The target was a PqqD family peptide modification chaperone from Hydrocarboniphaga, possibly one domain of a longer protein. Proteins of this family are best known for holding a precursor peptide for the enzyme that modifies it.

Target sequence: MQDFEPGAARGLLRLAQGYKVIAAKRSLSGPGGMIPVNELGLAILNLCNGTLDAQGIESRVRGQFGGSTQDLEEFIGALKTRGWISCD

The binder was a nanobody, a single antibody domain that binds mainly through three loops, CDR1 to CDR3.

Starting binder sequence: QVQLQESGGGLVQAGGSLRLSCAASGTTVSGKEMGWYRQAPGKEREFVAAILRSGSTDYADSVKGRFTISRDNAKNTVYLQMNSLKPEDTAVYYCAVDSGRGVFIGIYDYWGQGTQVTVSS

Here is the predicted structure of the unmutated complex.
Amino acid sequence: MQDFEPGAARGLLRLAQGYKVIAAKRSLSGPGGMIPVNELGLAILNLCNGTLDAQGIESRVRGQFGGSTQDLEEFIGALKTRGWISCD
Amino acid sequence: QVQLQESGGGLVQAGGSLRLSCAASGTTVSGKEMGWYRQAPGKEREFVAAILRSGSTDYADSVKGRFTISRDNAKNTVYLQMNSLKPEDTAVYYCAVDSGRGVFIGIYDYWGQGTQVTVSS
Repeated sequence: MQDFEPGAARGLLRLAQGYKVIAAKRSLSGPGGMIPVNELGLAILNLCNGTLDAQGIESRVRGQFGGSTQDLEEFIGALKTRGWISCD
Repeated sequence: QVQLQESGGGLVQAGGSLRLSCAASGTTVSGKEMGWYRQAPGKEREFVAAILRSGSTDYADSVKGRFTISRDNAKNTVYLQMNSLKPEDTAVYYCAVDSGRGVFIGIYDYWGQGTQVTVSS
């Protein structure tokens, strides 16, 4: 038992305050300016709306874009580390 | 190691045309999402065009109908054909590629150094 309780629904992901996806500009808008994102990144960030945990997001985007579970987990982790998304 | 080299920028009069090239090494352009972004002095870097893994293309509203992104897999190169250029197109143009790996799978992780485009009135 390291950091997470089994079965916790409280791992829901949302954009951090001050961040918005601007799909027409293929970018994430934040306090430091516009951050270019690719098609997969747009899809992941649009799902960070407070209704899905990391696994829920991964399941949805893997069906459309492919990609390994490990790569998706690493990217979502990086979004948290950069402060672009938060975990409820 | 992945490297991107832009070329084809320069000074051109309004209404003119330029073709930018983005030659890749250390990766293939085939089957990858690639994009062009630009940045004018004092402005945010902004989206110009993308070519998706499917081959579909997407454009910023300000360039639709004037700019065309394409790729040549045999030359491992992506192009941006810019027609009907306007002074507001003046910027440094950057190409970018999605390596599709790890922490970078959702962003463009390799960028070129940029090529200057200057459109005089």

Both chains are numbered sequentially from their first residue, so the binder's numbers do not follow an antibody scheme.

The site on the target combined a charged edge with an oily groove. Arg26 and Glu39 supplied the charge, while Val37, Leu40, Phe75 and Ala78 supplied much of the oily surface. Asn38 lay between them. In the starting model, the binder's Glu33 (CDR1) and Asp58 (CDR2) formed salt bridges with the target's Arg26. CDR3 covered the groove: Ile105 lay against Leu40, Asp71 and Phe75, Ile107 against Val37, and Tyr108 against Val37 and Asn38. The backbones of Gly106 and Asn38 were hydrogen bonded. Framework residues Tyr37, Glu44, Phe47 and Trp111 held the edge around Arg26, Met34 and Pro36.

Structures and outcomes alike were computed, not measured: each effect on binding was judged from a modelled complex and how favorable its interface looked. Each trial altered the parent, the best design so far, and a substitution was carried forward only if it was predicted to improve on that parent.

### Trial 1: Leu52 to Lys, Ile105 to Thr

This trial changed Leu52 in CDR2 to Lys and Ile105 in CDR3 to Thr. On this prediction, the pair would make binding much weaker. Leu52 had rested against the target's Glu39; Lys52 formed a salt bridge with it but also brought its positive charge close to Arg26. Ile105 had filled an oily spot by Leu40 and Phe75, and its backbone had bonded to Asn38. Thr105 kept only faint contacts there. A smaller, more polar side chain probably suits that spot poorly, though the trial cannot separate the two substitutions.

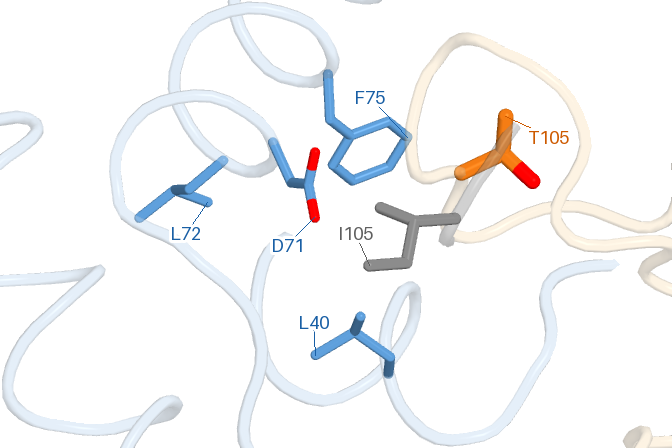
Ile105 to Thr, with the target's Leu40, Asp71, Leu72 and Phe75; old side chain gray, new one orange, target residues blue. Only one of the repeated predictions is pictured each time, with dashes for its possible hydrogen bonds; the text follows the consensus of the predictions, so the two can differ.

### Trial 2: Val103 to Ala, Gly106 to Arg

Two CDR3 positions changed here, Val103 to Ala and Gly106 to Arg. If both were applied to the binder, binding was expected to go down sharply. Val103 had touched the target's Glu74 and Ala78, and Gly106 had paired backbone to backbone with Asn38. The model did not place the altered binder reliably, so no new contacts can be read. One possible reason is that Arg was too bulky where glycine had no side chain.

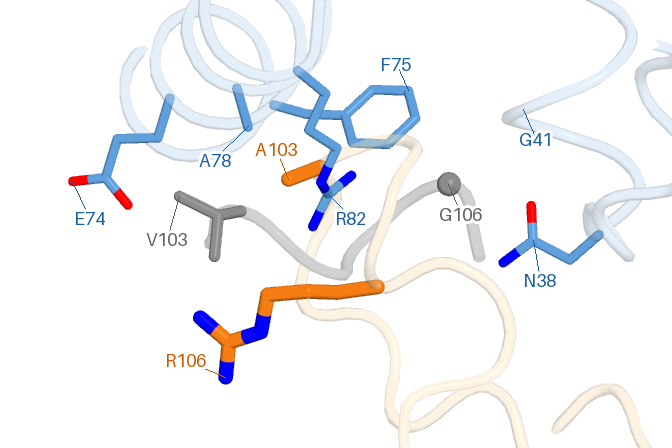
Gly106 to Arg and Val103 to Ala, laid onto the earlier design's pose, near the target's Asn38, Phe75, Ala78 and Arg82.

### Trial 3: Asp58 to Ser

Asp58, in CDR2, was replaced by Ser. Versus the parent, this variant was predicted to bind worse. Asp58 had made a salt bridge with the target's Arg26; Ser58 kept only a hydrogen bond to it. The loss of a negative charge facing a positive one likely accounts for the drop.

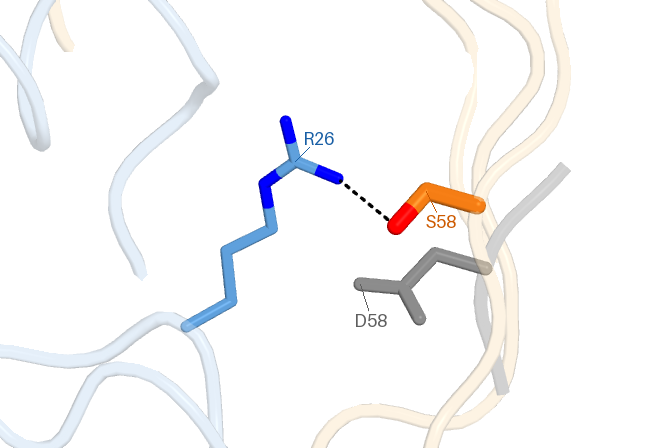
Asp58 to Ser, facing the target's Arg26.

### Trial 4: Tyr108 to Thr

Tyr108, near the end of CDR3, was replaced by Thr. If this substitution was made, the binder was expected to bind the target worse. Tyr108 had lain against Val37 and Asn38. Thr108 moved to Pro36, touching it and bonding backbone to backbone. Elsewhere, Tyr37 lost its hydrogen bond to the backbone of Arg26, Glu44 its contact with Met34, and Leu52 its contact with Glu39. The smaller side chain, with no aromatic ring, probably covered less of the target.

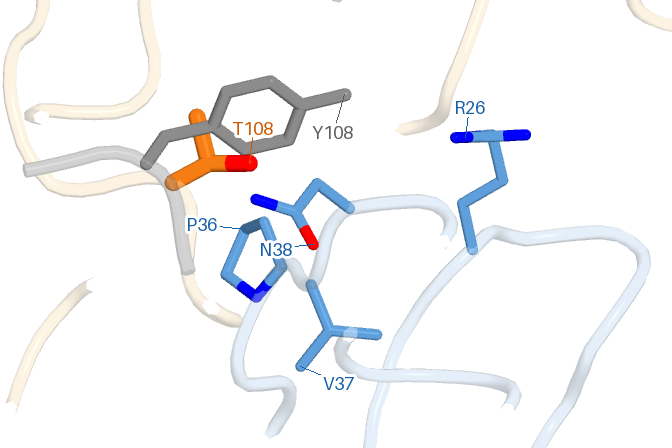
Tyr108 to Thr, with the target's Arg26, Pro36, Val37 and Asn38.

### Trial 5: Gly102 to Asp, Gly106 to Asp

Two CDR3 glycines, Gly102 and Gly106, were both changed to Asp. On this prediction, the double substitution would make binding much weaker. In the parent, the backbone of Gly102 had bonded to the target's Asp71, and that of Gly106 to Asn38. The variant was not placed reliably, so its contacts explain nothing directly. A new negative charge near Asp71 may have been unfavorable, but the two changes were not separated.

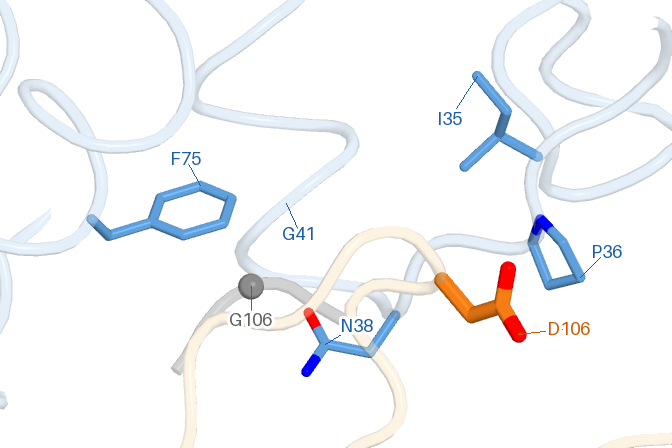
Gly106 to Asp, laid onto the earlier design's pose, near the target's Ile35, Pro36, Asn38, Gly41 and Phe75.

### Trial 6: Gly106 to Asn

Gly106 alone was changed, to Asn. If it was applied to the binder, binding was expected to go down sharply. The backbone pairing with Asn38 survived, and Tyr108 gained contact with Pro36, while Ile105 lost Leu40. These modest shifts do not explain so large a drop. Crowding by the added side chain is one possibility.

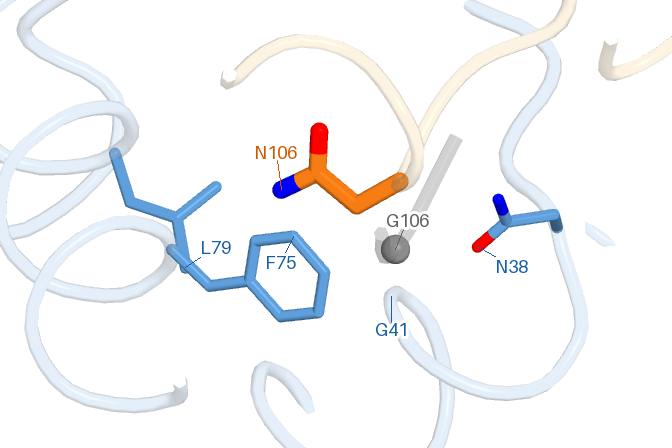
Gly106 to Asn, with the target's Asn38, Gly41, Phe75 and Leu79.

### Trial 7: Ile105 to Met, Ile107 to His

Both CDR3 isoleucines were replaced, Ile105 by Met and Ile107 by His. Versus the parent, the variant was predicted to bind worse. Met105 left Leu40, Asp71 and Phe75 for Arg82 and gave up its backbone bond to Asn38. His107 gained such a bond but lost Val37. Asp58 gained contact with Arg26, whereas Glu33 lost its salt bridge there. Losing oily contact at both positions probably hurt, but neither substitution can be blamed alone.

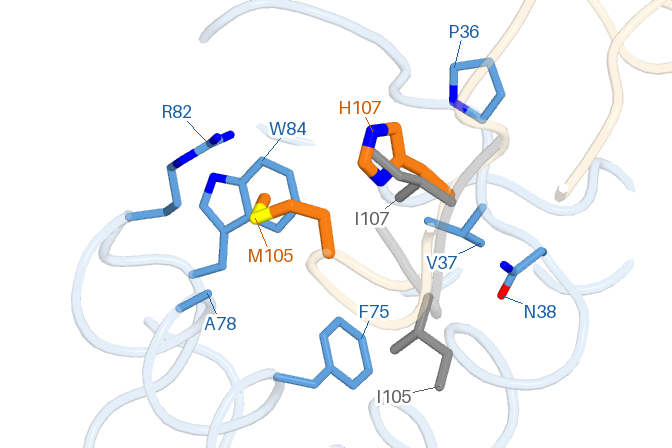
Ile105 to Met and Ile107 to His, with the old binder laid onto the new pose, near the target's Val37, Asn38, Phe75 and Arg82.

### Trial 8: Ile107 to Leu

Ile107 was replaced by Leu, an oily side chain of the same size but different branching. If this substitution was made, the binder was expected to bind the target better, and it became the new parent. Ile107 had touched only Val37. Leu107 reached both Val37 and Phe75, and its backbone bonded to Asn38. The wider oily contact is a likely reason for the gain.

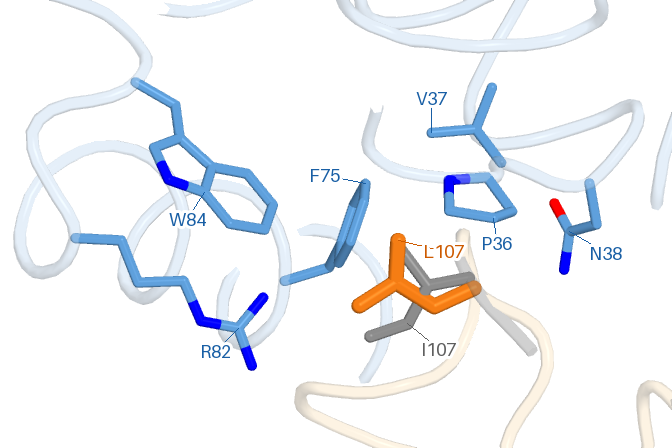
Ile107 to Leu, with the target's Val37, Asn38, Phe75 and Trp84.

### Trial 9: Gly106 to Tyr

Gly106 was changed to Tyr. On this prediction, the substitution would make binding much weaker. Tyr106 kept the backbone pairing with Asn38 and added contacts with Phe75, Ala78, Leu79 and Trp84. The contact list therefore does not account for the result. The large ring may have cost more in crowding than its contacts returned.

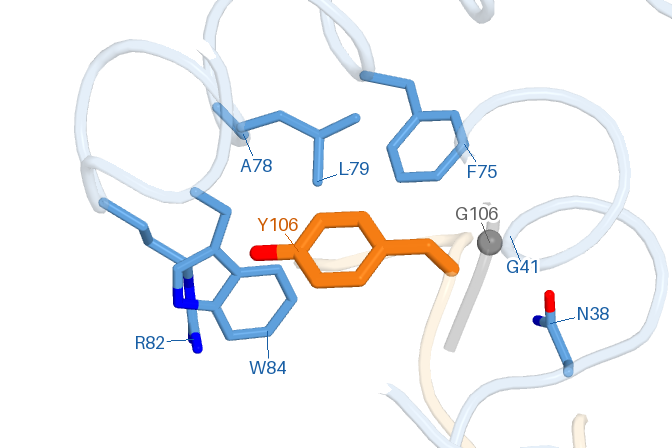
Gly106 to Tyr, with the target's Asn38, Phe75, Ala78, Leu79 and Trp84.

### Trial 10: Arg101 to Asp

Arg101, in CDR3, was changed to Asp. If it was applied to the binder, binding was expected to go down. Neither side chain held a steady contact with the target, so the contacts do not explain the loss. Reversing the charge near the target's negative Asp71 may have mattered even without direct contact.

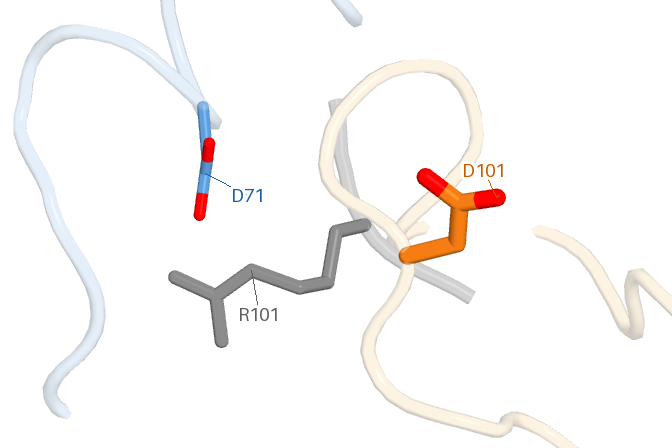
Arg101 to Asp, with the target's Asp71.

### Trial 11: Val103 to Thr

Val103 was replaced by Thr, similar in size but more polar. Versus the parent, it was predicted to bind about equally well, so the parent stayed as it was. Both side chains touched Glu74. Phe104 gained contact with Arg82 while Leu107 lost Phe75. The similar size of Val and Thr may explain why so little changed.

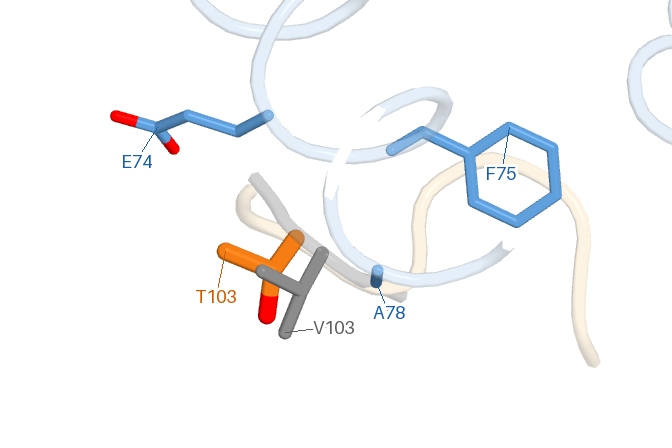
Val103 to Thr, with the target's Glu74, Phe75 and Ala78.

### Trial 12: Arg101 to Lys

Arg101 was changed to Lys. If this substitution was made, the binder was expected to bind the target about equally well, and the parent was again retained. Neither residue had a steady contact. Lys preserved the positive charge, which fits the small effect.

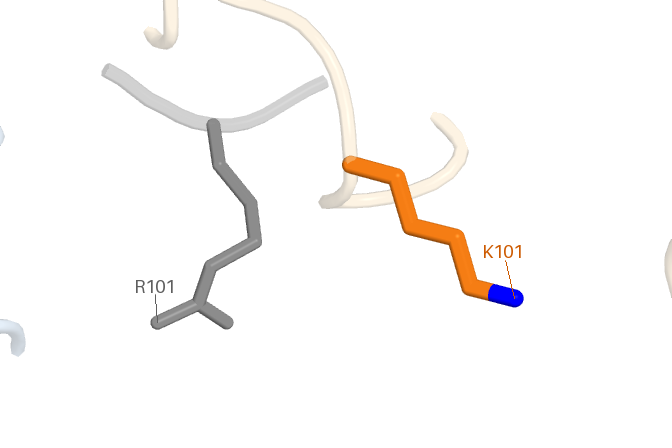
Arg101 to Lys, with the old binder laid onto the new pose and no target residue close enough to be drawn.

### Trial 13: Asp58 to Asn, Gly102 to Phe

Asp58 was changed to Asn and Gly102 to Phe. On this prediction, the pair would make binding weaker. Asn58 kept a hydrogen bond to Arg26 but lost the salt bridge, while Phe102 found no steady contact. Ala50 gained contact with Arg26. However, Ile105 lost its backbone bond to Asn38 and its contact with Leu40, and Leu107 lost Phe75. The missing charge at position 58 probably contributed, though Phe102 may have too.

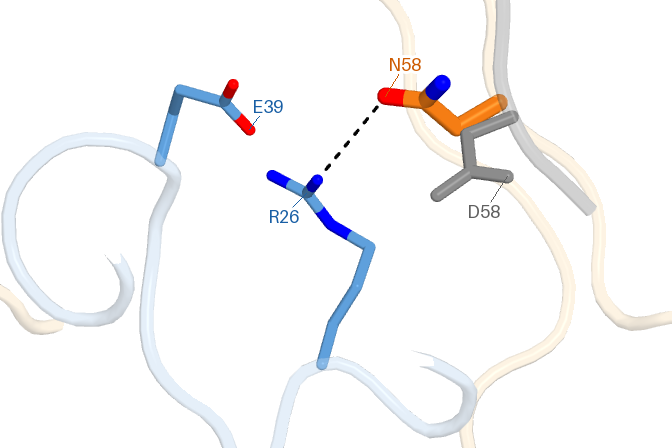
Asp58 to Asn, with the target's Arg26 and Glu39.

### Trial 14: Phe104 to Asp

Phe104, in CDR3, was replaced by Asp. If it was applied to the binder, binding was expected to go up, and the variant became the parent. Phe104 had made only slight contact with the target's Arg82, whereas Asp104 formed a salt bridge with it. Pairing opposite charges is the likely source of the improvement.

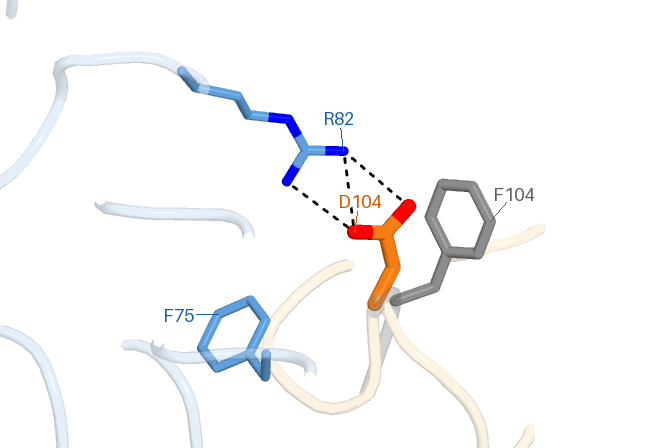
Phe104 to Asp, with the target's Phe75 and Arg82.

### Trial 15: Gly106 to Ala

Gly106 was changed to Ala, the smallest possible side chain beyond glycine. Versus the parent, it was predicted to bind worse. Ala106 kept the pairing with Asn38 and touched Phe75. Around it, Gly102 lost its backbone bond to Asp71, Val103 lost Glu74 and Leu107 lost Phe75. Even a methyl group may have been enough to disturb the loop's fit.

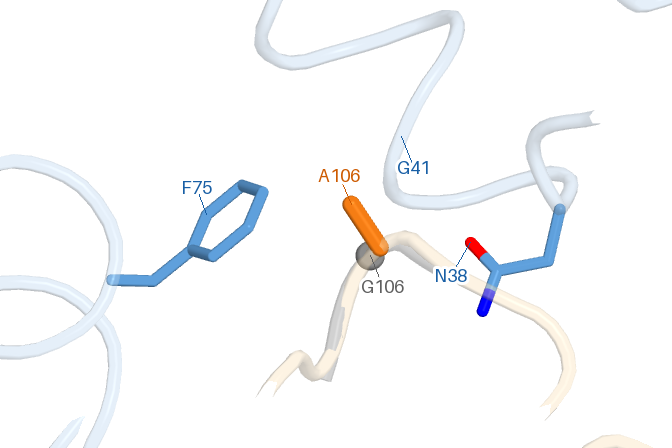
Gly106 to Ala, with the target's Asn38, Gly41 and Phe75.

### Trial 16: Glu33 to Phe, Leu107 to Phe

Glu33 in CDR1 and Leu107 in CDR3 were both changed to Phe. If both substitutions were made, the binder was expected to bind the target much worse. Phe33 touched Asn38, Glu39, Leu40 and Phe65 but lost the salt bridge with Arg26 and the hydrogen bond to the backbone of Glu39. Phe107 spread over Ile35, Val37, Phe75, Leu79 and Trp84 but lost its backbone bond to Asn38. Glu44 also lost Gly33 and Met34. The extra oily contact evidently did not compensate in the model, and the lost charge at position 33 may be part of the reason.

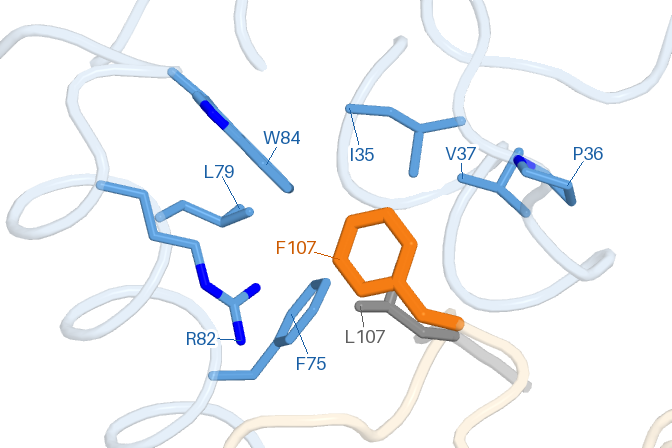
Leu107 to Phe, with the target's Ile35, Val37, Phe75, Leu79 and Trp84.

### Trial 17: Arg101 to Lys, Ile105 to Val

Arg101 was changed to Lys and Ile105 to Val. On this prediction, the pair would make binding stronger, and it became the parent. Val105 kept every contact of Ile105: Leu40, Asp71, Phe75 and the backbone bond to Asn38. Lys101 lost only a faint touch on Asp71. Asp104 gained Phe75, but Gly102 lost its backbone bond to Asp71, Val103 lost Glu74 and Asp98 lost its packing against Asn38. The contacts do not clearly explain the gain. Arg101 to Lys had made little difference alone in an earlier parent, which hints at Val105 without proving it.

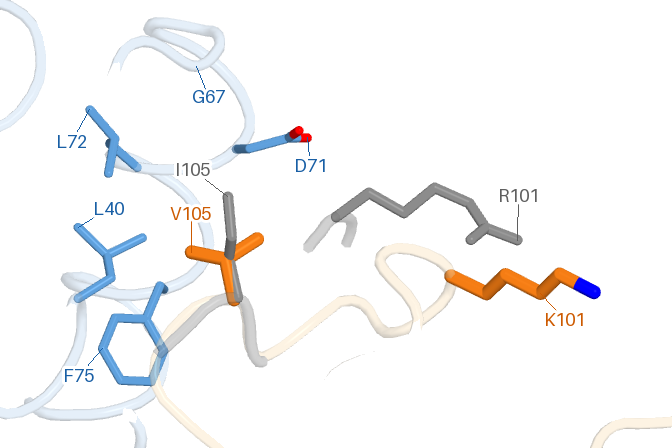
Ile105 to Val and Arg101 to Lys, with the target's Leu40, Asp71, Leu72 and Phe75.

### Trial 18: Gly106 to Val

Gly106 was changed to Val. If it was applied to the binder, binding was expected to go down sharply. Val106 kept the backbone pairing with Asn38 and touched Gly41 and Leu79. Meanwhile Asp104 lost Phe75 and Val105 lost Asp71. As with the other side chains tried here, crowding is a plausible cause.

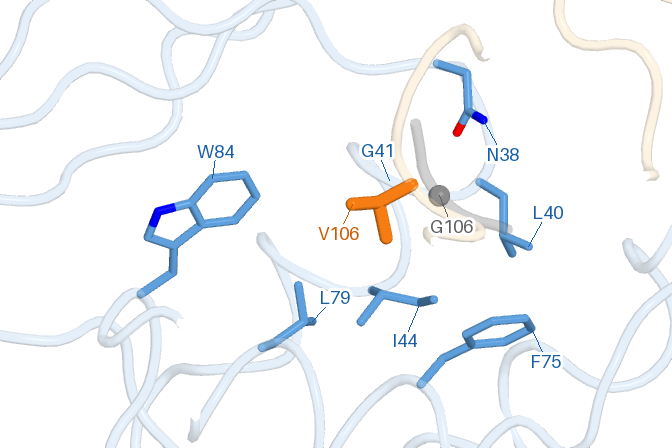
Gly106 to Val, with the target's Asn38, Gly41, Phe75 and Leu79.

### The final design

The parent from trial 17 remained the overall best and was predicted to bind far better than the starting design. It carried Arg101 to Lys, Phe104 to Asp, Ile105 to Val and Ile107 to Leu.

Final binder sequence: QVQLQESGGGLVQAGGSLRLSCAASGTTVSGKEMGWYRQAPGKEREFVAAILRSGSTDYADSVKGRFTISRDNAKNTVYLQMNSLKPEDTAVYYCAVDSGKGVDVGLYDYWGQGTQVTVSS

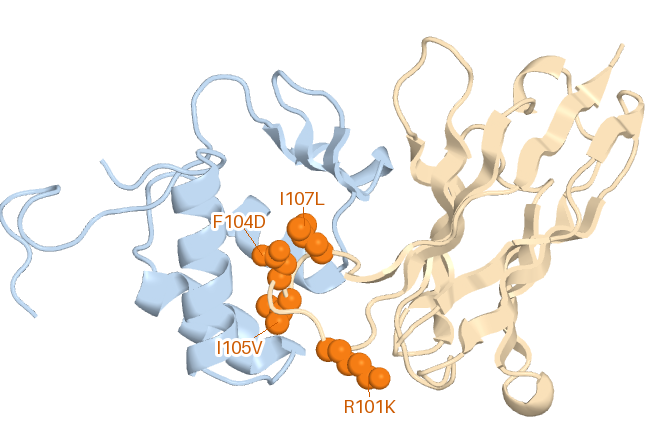
The whole final complex, target pale blue and binder pale orange, with the side chains that differ from the start as orange spheres.

### What this target wants from a binder

The predictions favor matching the target's two positive residues with acids. Asp58 faces Arg26, and both neutral replacements, Ser alone and Asn alongside another change, were predicted to be worse. Asp104 faces Arg82 and gave a gain by itself. Glu33 probably belongs here too, but it was tested only together with position 107.

The groove favors compact, oily side chains. At 107, Leu was predicted to be better than Ile; His and Phe appeared only in weaker pairs. At 105, Val held the same contacts as Ile, while Thr and Met also came only in weaker pairs. Tyr108 seems to need its size and ring, judging by Thr alone.

Gly106 is best left alone. Ala, Asn, Tyr and Val were each predicted to be worse on their own, and Arg and Asp were worse in company, even though several kept the backbone pairing with Asn38. More contact there did not mean better predicted binding.

Position 101 tolerated Lys but not Asp, so a positive charge looks safer, and Val103 accepted Thr with little change. The framework contacts through Tyr37, Glu44, Phe47 and Trp111 were never altered, so their importance remains untested.